Q: Which surface of the target does this binder cover?

A: A largely hydrophobic, mostly helical face, edged with charged residues, on a putative type I restriction-modification system M subunit from Pseudomonadota. All structures and binding effects here are computed, so experiments might show something different.

Q: The target sequence is: MTENQFLKSLEAKLWTAANKLLPSLDAAVYKHVVLGIIFLKYVSDSFETRREELRVAFANPEHDYYLGDDIEEDIIKEELENRDYYTEKNVFWVPRAARWHYLQDNIRLSLGTPLPLGGEFKGAGILIDDAMALIEAENPKLKKSLKRTSLSYRLIRLNWLIYWI

The starting 64-residue minibinder, our first template, is: LEELIKVLSGVTLTKKMSPREFFRAAGKRIIDFLKENGGISEEEAKELQKEIDEFGDEMEKAQQ

In silico complex, binder last:
Amino acid sequence: MTENQFLKSLEAKLWTAANKLLPSLDAAVYKHVVLGIIFLKYVSDSFETRREELRVAFANPEHDYYLGDDIEEDIIKEELENRDYYTEKNVFWVPRAARWHYLQDNIRLSLGTPLPLGGEFKGAGILIDDAMALIEAENPKLKKSLKRTSLSYRLIRLNWLIYWI
Amino acid sequence: LEELIKVLSGVTLTKKMSPREFFRAAGKRIIDFLKENGGISEEEAKELQKEIDEFGDEMEKAQQ
């Protein structure tokens, strides 16, 4: 059985169940997928909001963070990468490959397509699981805080189930 | 999964939203989508919203 044939068969079963109010897999699997996606949206939106606040602040002569007139764009980009600005507002760092717009742009690719930030597309489930792993790796507090709930542990381990869905 | 991504793209965290408020709003949006497309029962929707609300509470606590 080819990987494509397996994925196509699984998708058809899930689509039929979803359209007819019958989940083809355990309801607990759907909960973890939904929670994971909402979490990704939350942290990505928080990050992007803060990043834009900083960009505006760096350009505002009346702001404490003002970088000066005629500042080079490269300096602005470097300052936007300073984690302290995000930590001071309790905003999680979101690596580029975990940002919501990156996920949106790449979620529908064909298997094997080169990804813009490296590697190749291995399916929507793996793309999402990799994003979760990246966020956890860059935010050690998140790992400690979320391990006390069984939910965060299950979010990390859902990639194979999502692949089958 | 692609469709869930599309659904949540219509929900945006504003500066005025707490983590709890965001999770409740995003949860409602996804649950409404799942009910409209026949993916869950009313009882399943209630339970899922409760789980989402509880996770939102944990996120708010963790960011203090």

What do the binder mutations E2N/L8Q/M59A do?

A: E2 salt-bridges target R108, L8 rests on target I37, I38 and W100, and M59 meets target F39 and Y42. The mutant is expected to be a weaker binder. It has no reliable placement, possibly because two hydrophobic contacts and a charge pair go together.

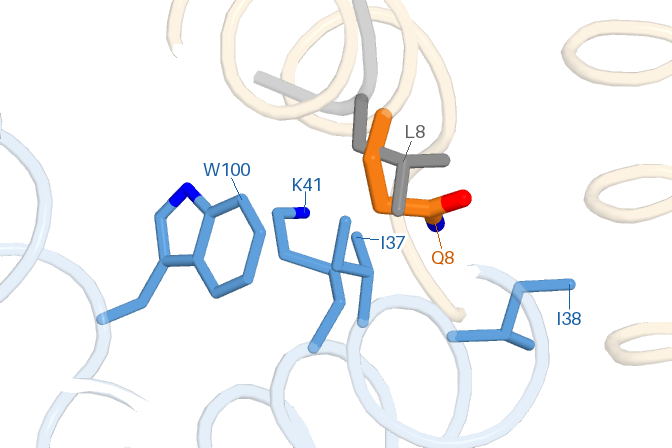
L8Q beside target I37, I38 and W100, with the old side chain gray, the new orange and target residues blue. Throughout, dashed lines are the polar contacts of just the one model drawn; the text goes by what most predictions agree on, which may be fewer bonds.

Q: And E2L/I5F?

A: E2 lies against target I107 and R108, and I5 against target W100 and Q104. Predicted binding is about the same, so the template stays. F5 adds target L103, I107 and I128, perhaps offsetting the lost salt bridge.

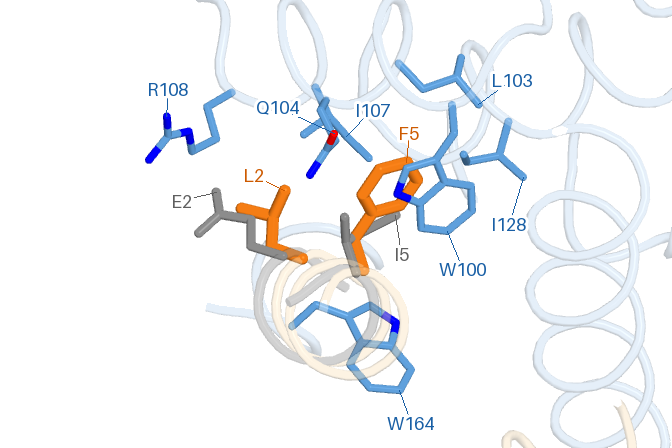
I5F and E2L near target W100, I107 and R108.

Q: What about L1K/E2L/I5F?

A: This also replaces L1, which contacts target I37 and A124. A much stronger binder is expected, and it becomes the template. K1 grazes target R108, L2 brushes the target's C-terminus, and F5 additionally reaches target I37. Only L1K separates this from the previous mutant; removing that leucine may let the ring settle better.

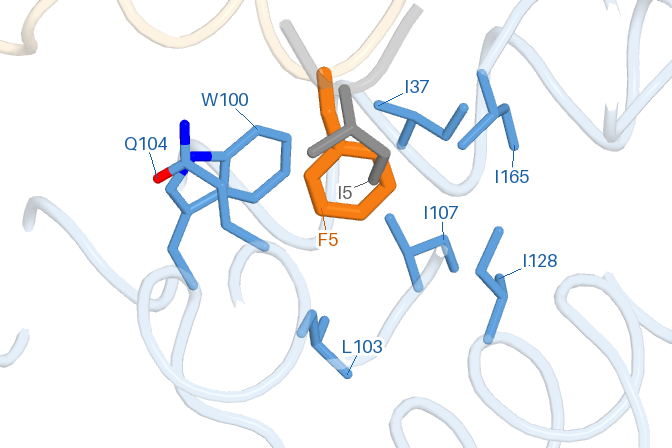
I5F among target I37, W100, L103 and I107.

Q: How does E3D/L4A/L13V fare?

A: E3 pairs with target R108, L4 touches target I37 and W164, and L13 lies on target Y42, D45 and S46. This is expected to be a far weaker binder. The salt bridge survives, but A4 hardly reaches its partners and V13 loses target S46, suggesting the shorter side chains leave gaps.

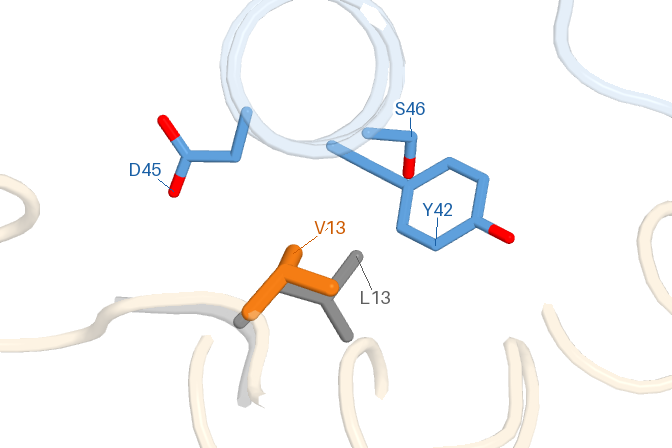
L13V beside target Y42, D45 and S46.

Q: What happens with A26D/G27A?

A: A26 sits on target I38, which G27 only skims. The prediction is a much weaker binder, with no dependable pose. Burying a carboxylate against isoleucine is a likely cost, though G27A may contribute.

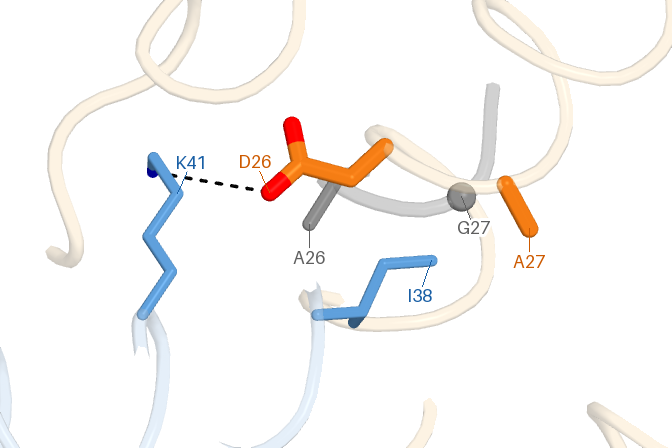
A26D and G27A near target I38 and K41.

Q: And L2K/F22R/F33Y?

A: L2 brushes the target's C-terminus, F22 lies against target K41 and Y42, and F33 has no stable target contact. A far weaker binder is expected. Its placement is uncertain; arginine plausibly sacrifices aromatic packing while bringing positive charge beside a lysine.

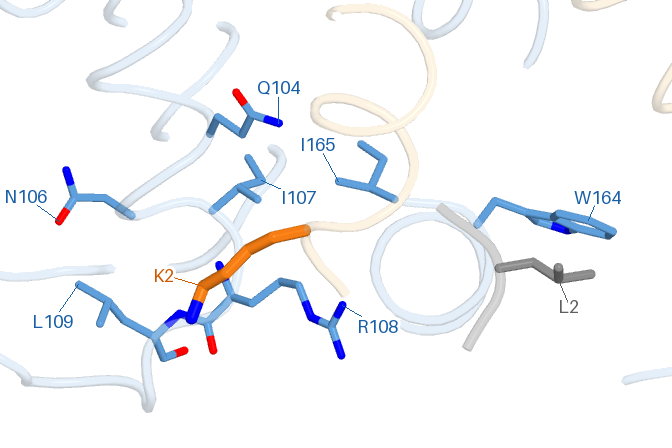
L2K, overlaid on the template's pose, near target I107, R108 and W164.

Q: What comes of V11D/I52N/E58L/A62K?

A: V11's backbone hydrogen-bonds to target K41, and I52 covers target V34, L35 and I38. E58 grazes target S145, and A62 target F92 and K141. The mutant is expected to be a much weaker binder. No clear pose emerges, and polar asparagine on a hydrophobic patch is one suspect.

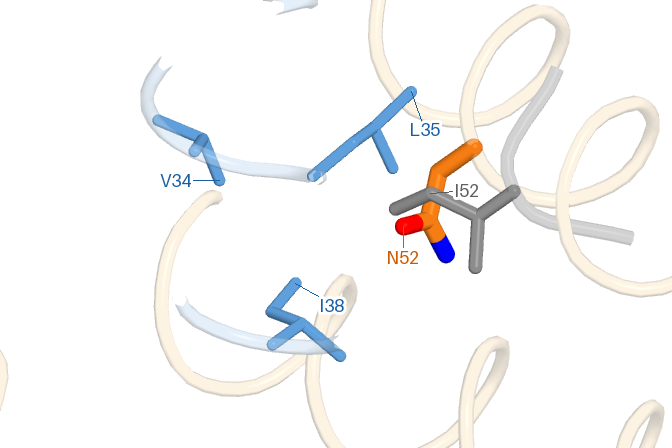
I52N beside target V34, L35 and I38.

Q: How about S9F/E44I/I52W/M59I?

A: S9 hydrogen-bonds to target W100 and Q104, E44 lacks a steady partner, I52 covers that same patch, and M59 contacts target F39, Y42, F92 and L142. It is expected to be a weaker binder. W52 keeps the patch, but F9 loses both hydrogen bonds and I59 misses target F92 and L142, which may explain the decline.

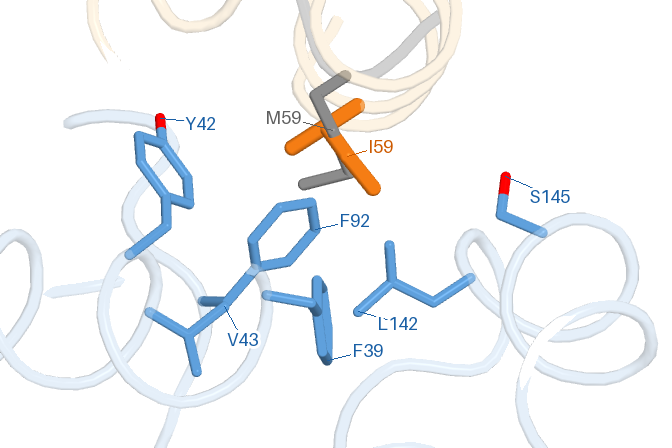
M59I among target F39, Y42, F92 and L142.

Q: And L2E/F5I/F55L?

A: L2 skims the target's C-terminus, F5 fills the pocket around target W100, and F55 meets target L35 and F39. A much weaker binder is predicted. E2 touches target R108, I5 retains only target W100 and I107, and L55 only target L35. Underfilling the pocket at binder position 5 probably contributes.

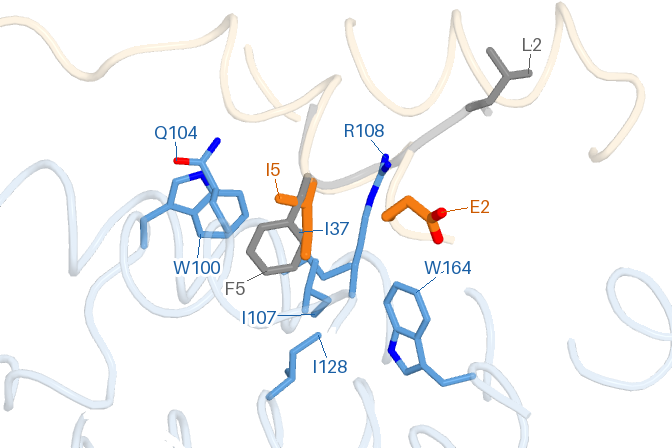
F5I and L2E near target W100, I107 and R108.

Q: What does F5Y/P19V/F33L do?

A: F5 occupies that pocket, P19 rests on target Y42, and F33 makes no lasting target contact. The expectation is a far weaker binder. V19 keeps its partner, while Y5 gains target R108 but loses target I37, L103, Q104 and I128. The added hydroxyl may suit this greasy pocket poorly.

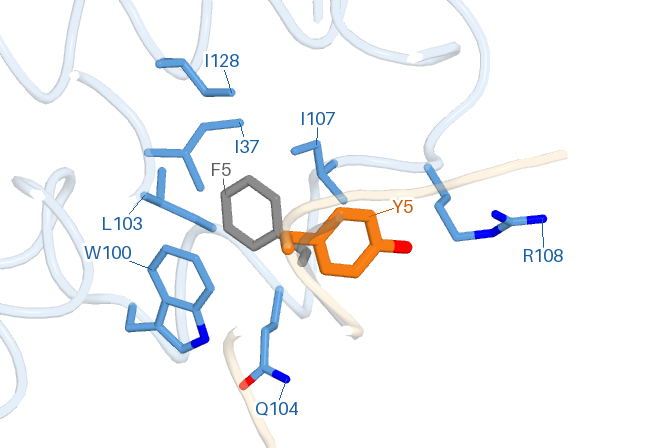
F5Y among target W100, L103, I107 and R108.

Q: And T12Q/K15T/F33W?

A: T12 grazes target K41 and D45, K15 touches target T49 and salt-bridges target E53, and F33 has no regular partner. This mutant is expected to be a weaker binder. W33 reaches target W15 and W164, but losses elsewhere, including the salt bridge, seem to outweigh that.

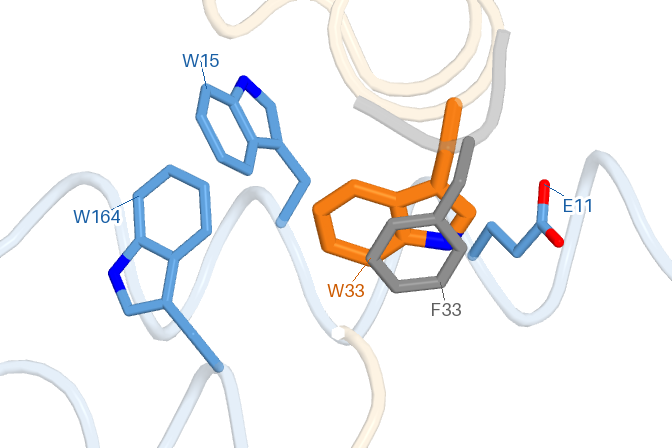
F33W near target E11, W15 and W164.

Q: What about S9D/G39W/M59R?

A: S9 bonds to target W100 and Q104, G39 just reaches target W164, and M59 nestles among target F39, Y42, F92 and L142. A much weaker binder is expected, without a trustworthy pose. Charge in the methionine's hydrophobic site is one plausible cause.

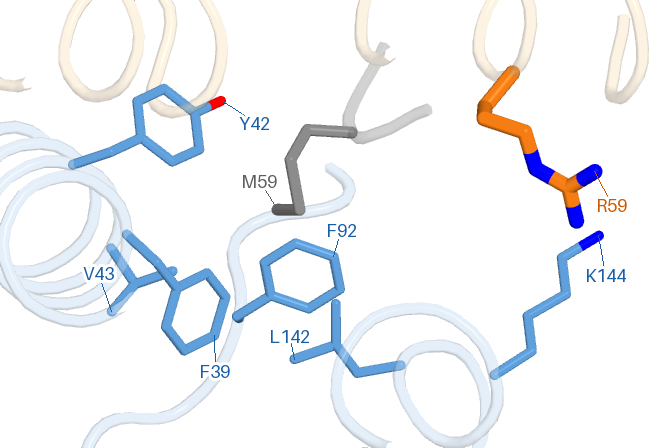
M59R, overlaid on the template's pose, near target F39, Y42 and F92.

Q: How does L2E/I52V do?

A: L2 lightly touches the target's C-terminus, and I52 spans target V34, L35 and I38. It is expected to be a far weaker binder. E2 salt-bridges target R108, yet V52 loses target V34, F5 loses target I37, and Q63 loses target Y42. The charge pair may draw the binder away from better packing, though neither mutation is isolated.

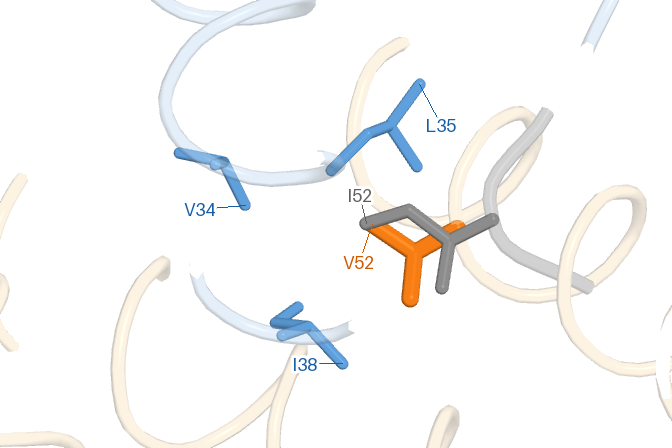
I52V beside target V34, L35 and I38.

Q: And P19A/G39P?

A: P19 leans on target Y42, while G39, in a loop, skims target W164. The mutant is expected to be a stronger binder and becomes the template. A19 keeps its contact, P39 meets target P23 and S24, and F55 gains target R148. Proline may stiffen the loop while adding contact.

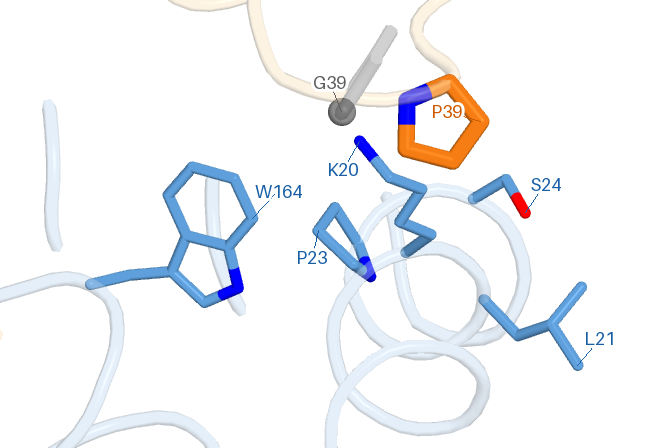
G39P near target P23, S24 and W164.

Q: What follows from K16G/I52V/F55L/E58V?

A: K16 has no steady partner, and I52 covers target V34, L35 and I38. F55 contacts target L35, F39, S145, R148 and T149, and E58 salt-bridges target R148. A stronger binder is expected, making this the template. V52 loses target V34 and L55 keeps only target L35, but V58 meets target S145 and T149, and Q64 gains a backbone hydrogen bond to target K141. The helix end may seat better. I52V and F55L also appear in mutants predicted to be much weaker, so accompanying mutations seem to matter.

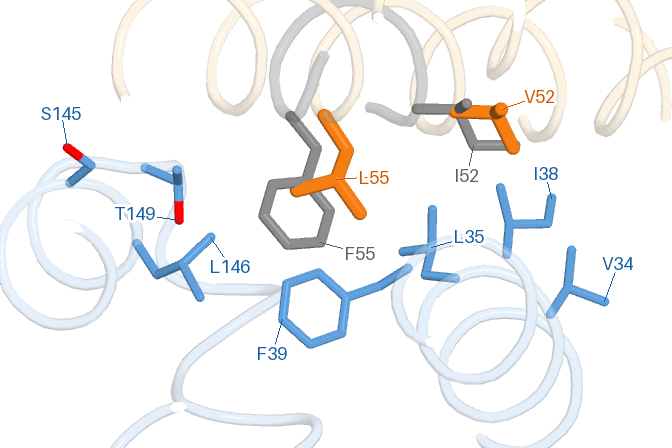
F55L and I52V near target V34, L35, I38 and F39.

Q: And L4F/L8S/A26F/V58W?

A: L4 grazes target V33 and I37, and L8 contacts target I37, I38, K41 and W100. A26 sits on target I38, and V58 on target S145 and T149. This is expected to be a much weaker binder. The pose shifts: F26 and W58 find contacts, but F4 has no steady one and S8 merely brushes target I165. Bulk at binder position 26 and the missing leucine may together displace the first helix.

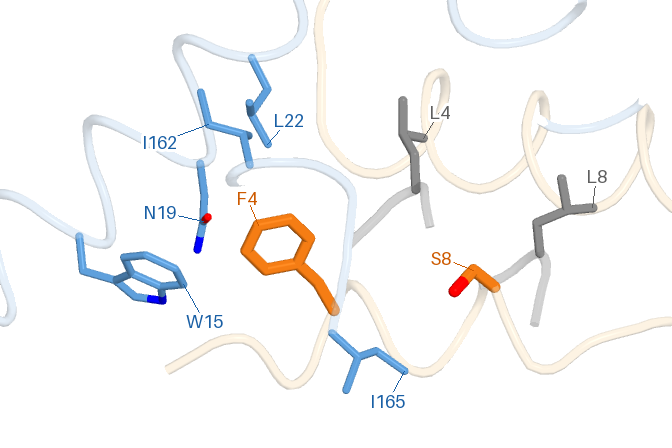
L8S and L4F, with the template overlaid on the new pose, near target W15, L22 and I165.

Q: Which design comes out best overall?

A: The one carrying L1K/E2L/I5F, P19A/G39P and K16G/I52V/F55L/E58V, expected to be a much stronger binder than the start, with a confidently modelled interface.

Its sequence is: KLELFKVLSGVTLTKGMSAREFFRAAGKRIIDFLKENGPISEEEAKELQKEVDELGDVMEKAQQ

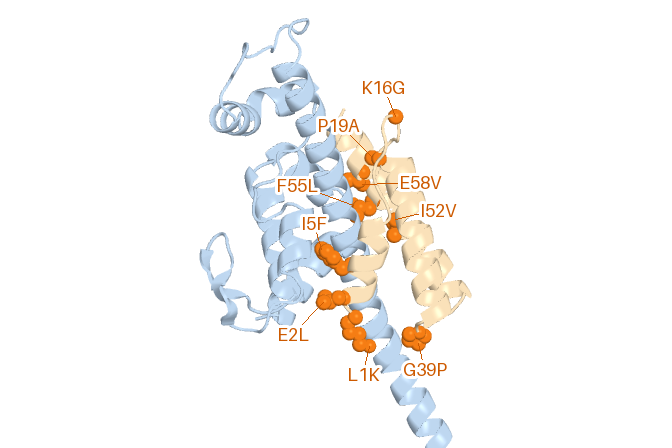
The final complex, with the target pale blue, the binder pale orange and side chains that differ from the start as orange spheres.

Q: What does this target want from a binder?

A: The predictions favor hydrophobic side chains of the right size: F5 in the pocket by target W100, L8 on target I37 and I38, L13, F22 and F23 around target Y42, and flexible M59 reaching target F92 and L142. They also favor small A26 against target I38 and, in combination, K1, P39 and aliphatic residues at binder positions 52, 55 and 58. Polar contacts complete the interface, including S9 with target W100, Q63 with target Y42, and E47 and E51 with target K31.

They disfavor polar or charged groups on the hydrophobic patches, isoleucine or tyrosine in place of F5, and bulk at position 26, although these lessons come from grouped mutations. An added salt bridge or aromatic contact does not ensure stronger predicted binding.